Single-residue changes in a nanobody against a viral thioredoxin-like protein

The target is a thioredoxin-like fold domain-containing protein from a virus.

Target sequence: MKLATASWCVNCTPVKKYIEKHKLNIELLDIDKDMDEARKAGVRSIPALILEGKVSHIGAEQIINYLEEK

Starting nanobody, numbered sequentially along the chain: QVQLQESGGGLVQAGGSLRLTCALSERNDGLRVLGWFRQPPGKEREFVASLNWNTGIAHYTDSVKGRFTISRDNAENTLYLQMNSLKTEDTAVYYCAAIVVIDRRTMRLREYWGQGTQVTVSS

This is the structural model for those sequences.
Amino acid sequence: MKLATASWCVNCTPVKKYIEKHKLNIELLDIDKDMDEARKAGVRSIPALILEGKVSHIGAEQIINYLEEK
Amino acid sequence: QVQLQESGGGLVQAGGSLRLTCALSERNDGLRVLGWFRQPPGKEREFVASLNWNTGIAHYTDSVKGRFTISRDNAENTLYLQMNSLKTEDTAVYYCAAIVVIDRRTMRLREYWGQGTQVTVSS
Repeated sequence: MKLATASWCVNCTPVKKYIEKHKLNIELLDIDKDMDEARKAGVRSIPALILEGKVSHIGAEQIINYLEEK
Repeated sequence: QVQLQESGGGLVQAGGSLRLTCALSERNDGLRVLGWFRQPPGKEREFVASLNWNTGIAHYTDSVKGRFTISRDNAENTLYLQMNSLKTEDTAVYYCAAIVVIDRRTMRLREYWGQGTQVTVSS
């Protein structure tokens, strides 16, 4: 499970804070360095949650709701 | 649309230097990241370096750290890659790439790529 993100992503901040607060083990995919991996996964916006190499949820609200259910 | 044009490639002896240039067709307020990638003969394209356009913070792949420097010129809308201490393993087509935010509310992104410039390092 990876979170597609960047340091300049304003919308990513709530997701990153949620992950830190709940100590979730989610790898960050930094699109500044991993542009090709993000494109192959189908990332067209950030934040995006990647499950098994493909985008599953987009935007902070959808991602946090998914993570809450777990 | 942002168009990218690489230049500065060529033939150079090992231990030599080259400076690559990436010219952007226009200033774009959505521009966030510029980077260099390379495709060695018979291999997949690989990351070389990136630059956050606004902060100037750079990232490098391990094999080029200490030898390559990414930089920019805001006045000329230009990205550079200074390549020093070149090795035969650095032989590749070098590509410039950009990430642009096209909708700030949703953080939608678009990638733009140049056509590439050949760098050949002979022993």

All structures and binding outcomes here are computed predictions, not laboratory measurements.

The first mutant, R32W, replaces a CDR1 arginine that rests against target W8. It is a far poorer predicted binder than the starting design, which remains the template, the best design so far. Tryptophan still meets W8, but binder M107 loses target C9 and binder L109 loses W8, suggesting that the bulky ring disturbs the neighbouring CDR3 contacts.

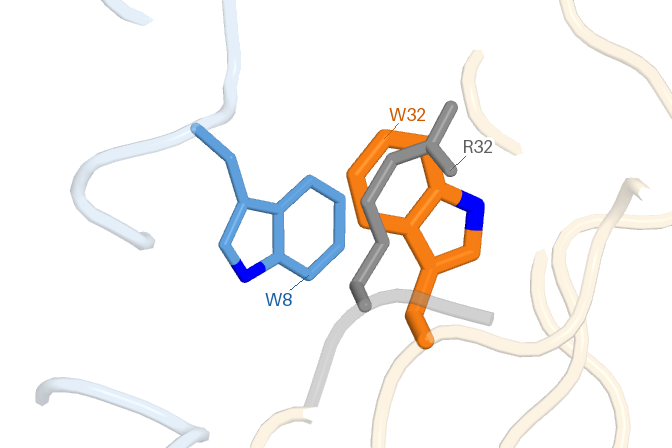
R32W beside target W8, with the old side chain in gray, the new one in orange and the target in blue. Throughout, dashed lines are the polar contacts of just the one model drawn; only those that persist from model to model count as bonds in the text.

R32K puts lysine in the same place beside target W8. Predicted binding is essentially unchanged, and the template stays. Lysine keeps the contact, so another long, positively charged side chain appears to serve equally well.

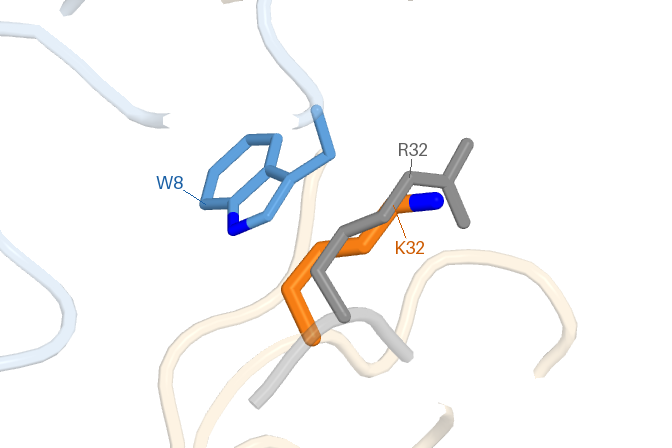
R32K with target W8.

L109Q changes a CDR3 leucine that contacts target W8 and I46 and forms a backbone hydrogen bond with target R44. The predicted effect is negative. Glutamine keeps that bond, touches target I31, R44 and S45, and hydrogen-bonds to the S45 backbone. However, binder M107 loses its backbone bond to target I46, and binder S50 its bond to target D32. A polar amide may suit this partly hydrophobic site poorly.

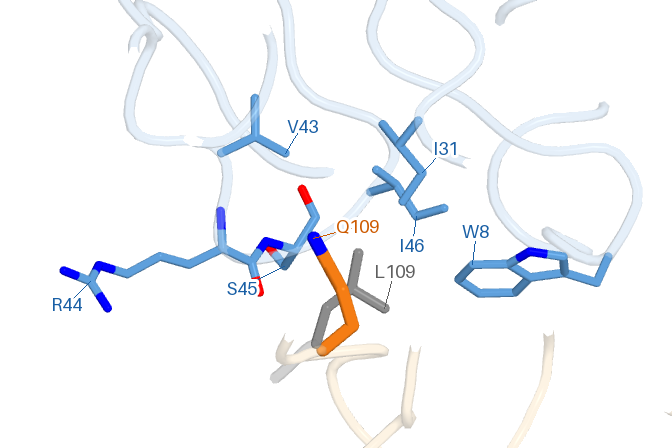
L109Q with target W8, I31, R44, S45 and I46.

R105I alters a CDR3 residue whose backbone hydrogen-bonds to target N11. The predicted effect is neutral, and the change is not kept. Isoleucine makes the same bond, which does not require a particular side chain.

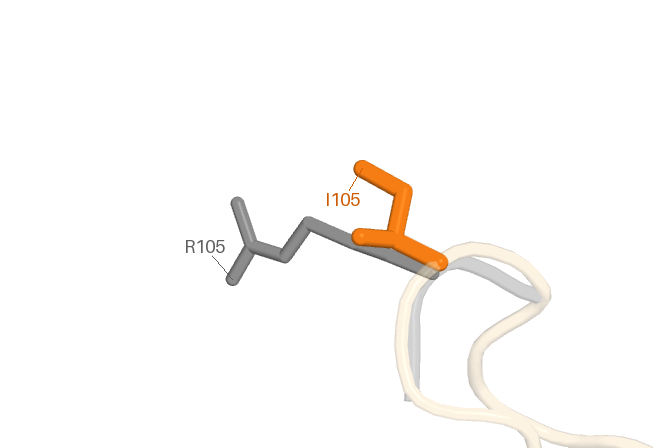
R105I, with no target residue near enough to be drawn.

V101A shortens a CDR3 valine that lies against target W8. The mutant is a much poorer predicted binder. Alanine makes no consistent target contact, and binder M107 loses target N11. Valine's two methyl groups probably help seat the loop against the tryptophan ring.

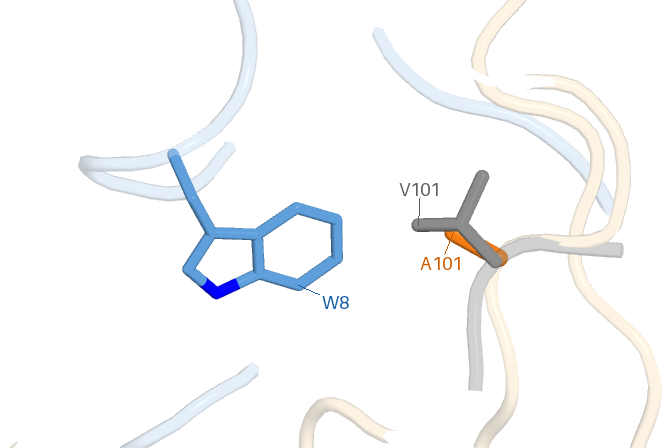
V101A with target W8.

S50Y replaces a CDR2 serine that hydrogen-bonds to the backbone of target D32. This mutant is a better predicted binder and becomes the template. Tyrosine gives up the bond and lies against target D32 and K33, while binder F37 gains the K33 contact that binder H59 loses. The ring may offer a broader surface for these side chains.

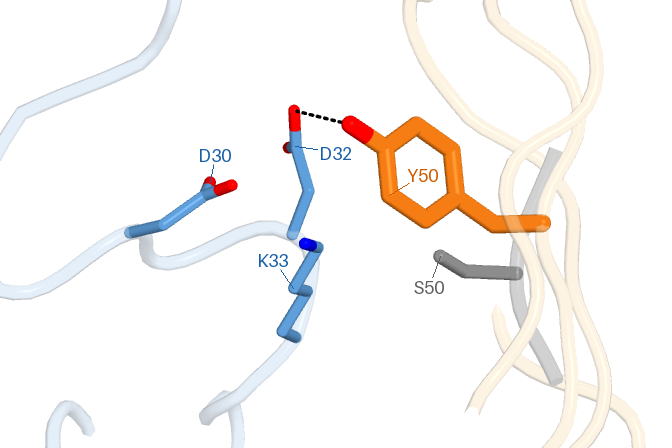
S50Y with target D30, D32 and K33.

R32P substitutes proline for the CDR1 arginine next to target W8. The predicted effect is negative. Proline still touches W8, but neighbouring binder V33 no longer does, perhaps because proline constrains the loop's backbone.

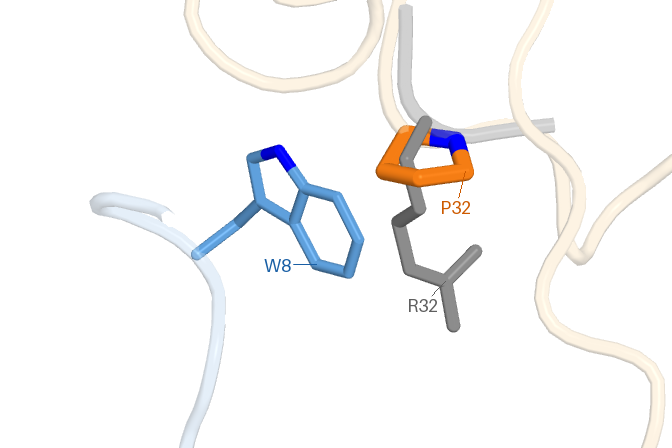
R32P with target W8.

Y50E exchanges the CDR2 tyrosine lying against target D32 and K33 for glutamate. The result is a far poorer predicted binder. The pose shifts, with glutamate contacting target K33 and M35 and hydrogen-bonding to the M35 backbone. Binder V33 leaves target W8, and the salt bridge from binder R45 to target D36 breaks. Repulsion from target D30 and D32 is a plausible cause.

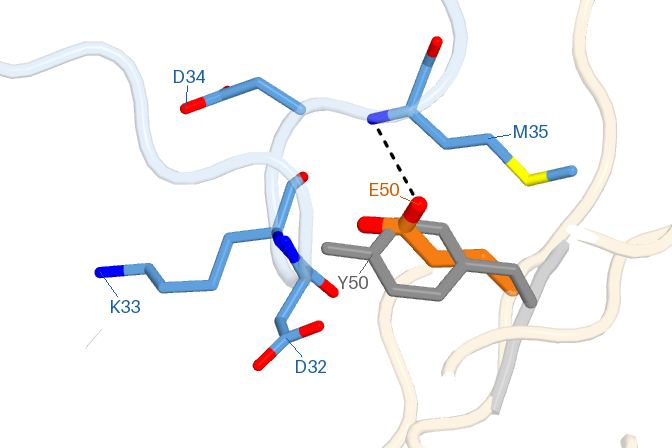
Y50E with target D32, K33, D34 and M35, the old binder overlaid on the new pose.

L109A trims the CDR3 leucine that touches target W8 and I46. The predicted effect is strongly negative. No reliable binding arrangement emerges, so the new contacts cannot be described. Alanine is probably too small to fill the site.

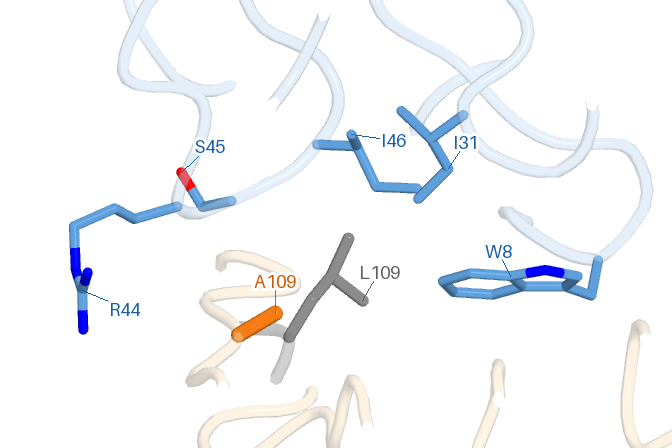
L109A with target W8, I31, R44, S45 and I46.

R32D reverses the charge of the CDR1 residue beside target W8. This mutant is a much poorer predicted binder. Aspartate still touches W8, so the contacts do not explain the loss. Among the residues tried here, only long, positive ones fare well, possibly because they suit the aromatic ring and nearby target acids.

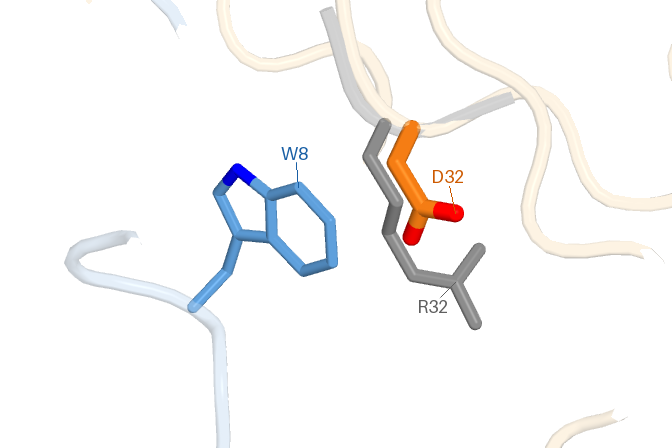
R32D with target W8.

R108Q changes a CDR3 arginine that only grazes target R44 and S45. Predicted binding stays about level, and the template is retained. Glutamine is just as peripheral, so this side chain seems to contribute little.

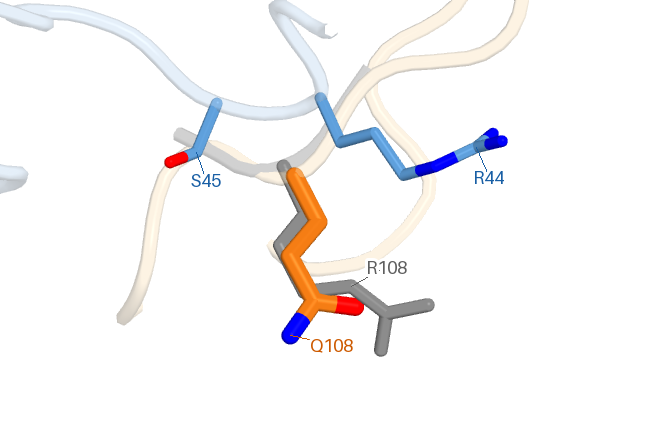
R108Q with target R44 and S45.

V33T replaces a CDR1 valine in contact with target W8 and D32. The predicted effect is positive, and the change joins S50Y in the template. Threonine hydrogen-bonds to both target residues and still rests against D32, although binder R105 loses its bond to target N11. The gain likely comes from adding a hydroxyl beside polar partners while keeping valine's branched shape.

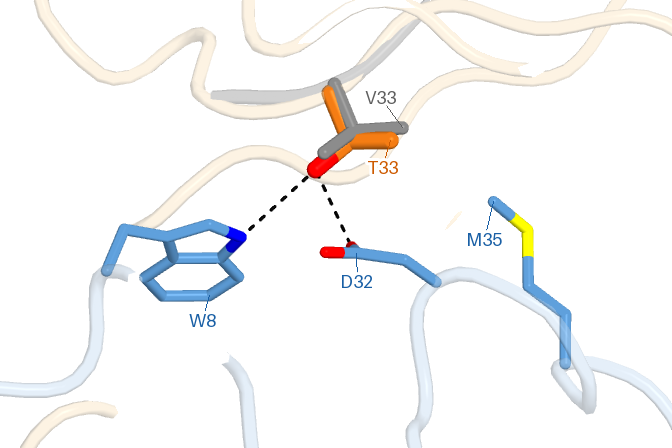
V33T with target W8, D32 and M35.

L109Y puts tyrosine in place of the CDR3 leucine that meets target W8 and I46. The mutant is a better predicted binder and is carried forward. Tyrosine trades those contacts for target I31, V43, R44 and S45, keeping the backbone bond to R44. Binder R105 regains its bond to target N11, while binder E111 comes near the like-charged target D36. The ring probably fills the space between I31 and V43 more completely.

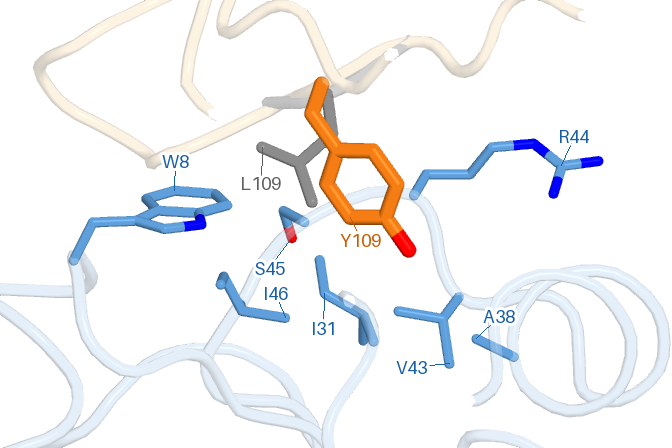
L109Y with target W8, I31, V43, R44, S45 and I46.

Y50N replaces the CDR2 tyrosine against target D32 and K33 with asparagine. The predicted effect is neutral, and tyrosine stays. Asparagine only brushes those residues, but binder H59 recovers its K33 contact, which may compensate. An aromatic ring therefore seems dispensable here, at least in this template.

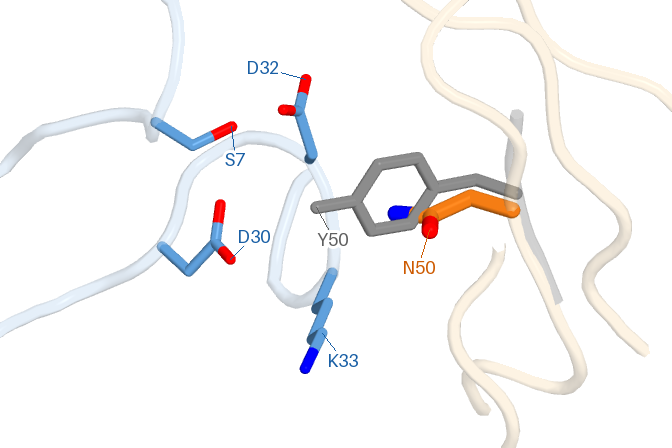
Y50N with target S7, D30, D32 and K33.

I99R changes a CDR3 isoleucine nestled against target W8, I31 and M35. It yields a far poorer predicted binder. Arginine keeps these contacts and adds a hydrogen bond to the I31 backbone and a salt bridge with target D32. Further hydrogen bonds appear elsewhere, while binder F37 and E111 lose close contact with target K33 and R39, respectively. Burying a large charged group among hydrophobic residues probably costs more than the new bonds return.

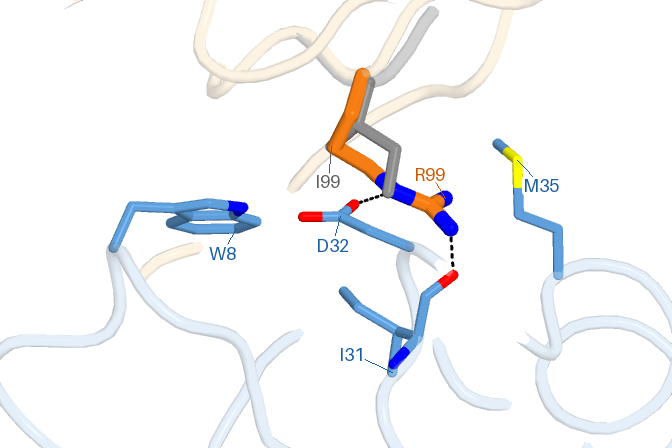
I99R with target W8, I31, D32 and M35.

T106S removes a methyl group from a CDR3 threonine that lightly touches target N11, S45 and I46. Predicted binding is about the same, and the change is not adopted. Serine makes equally marginal contacts, suggesting that the methyl matters little.

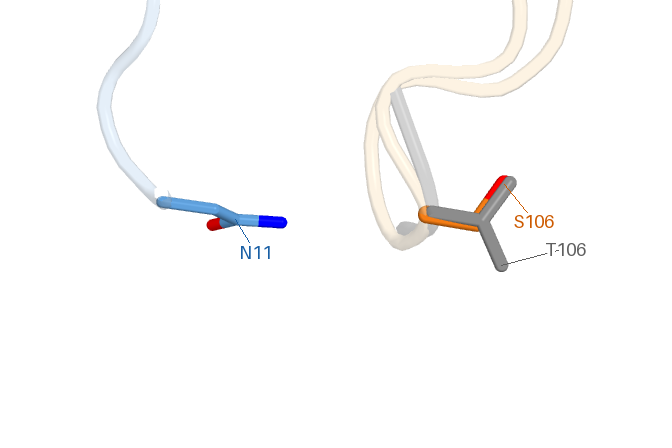
T106S with target N11.

Y109M replaces the CDR3 tyrosine that contacts target I31, V43, R44 and S45. The predicted effect is strongly negative. Methionine keeps the backbone bond to R44 and reaches target I46, but misses V43. Binder M107 loses its side-chain contact with I46, and binder R105 its bond to target N11. Hydrophobicity alone seems insufficient, and the flexible chain may brace the loop less well than tyrosine or leucine.

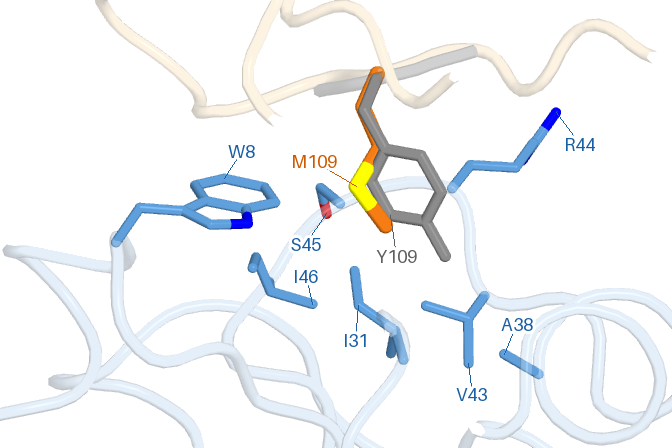
Y109M with target I31, V43, R44, S45 and I46.

The best design overall is V33T+S50Y+L109Y, a far better predicted binder than the starting nanobody, with a confidently modelled interface.

Final sequence: QVQLQESGGGLVQAGGSLRLTCALSERNDGLRTLGWFRQPPGKEREFVAYLNWNTGIAHYTDSVKGRFTISRDNAENTLYLQMNSLKTEDTAVYYCAAIVVIDRRTMRYREYWGQGTQVTVSS

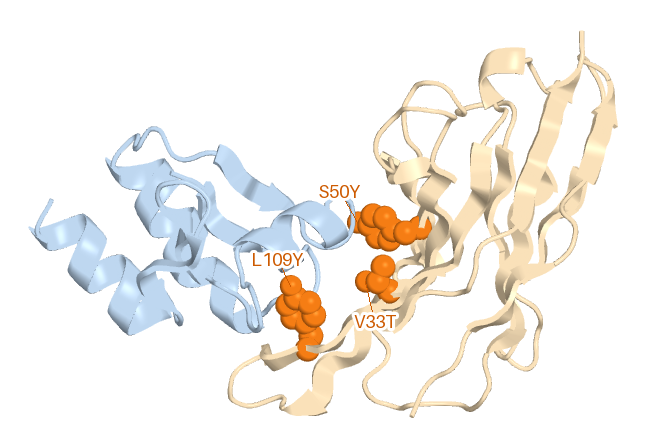
The final complex, with the target in pale blue, the binder in pale orange and the changed side chains as orange spheres.

The predictions favor a binder that covers target W8, I31 and M35 with hydrophobic side chains, notably I99 and V101, while the backbones of binder M107 and Y109 pair with target I46 and R44. Binder position 109 does best with tyrosine, which reaches target V43. Position 33 favors threonine, bonding to target W8 and D32, and position 32 favors arginine or lysine. Position 50 accepts uncharged tyrosine or asparagine near target D32 and K33. Binder F37, A97 and W113 also contact target M35, and binder R45 and E111 form salt bridges with target D36 and R39, though none of these binder residues is varied. Binder positions 105, 106 and 108 tolerate the changes tried.

The predictions disfavor acidic residues at binder positions 32 and 50, tryptophan or proline at 32, arginine at 99, alanine at 101, and alanine, glutamine or methionine at 109. Added polar bonds appear to help when the side chain also fits its surroundings, but not when they come at the expense of the hydrophobic centre of the interface.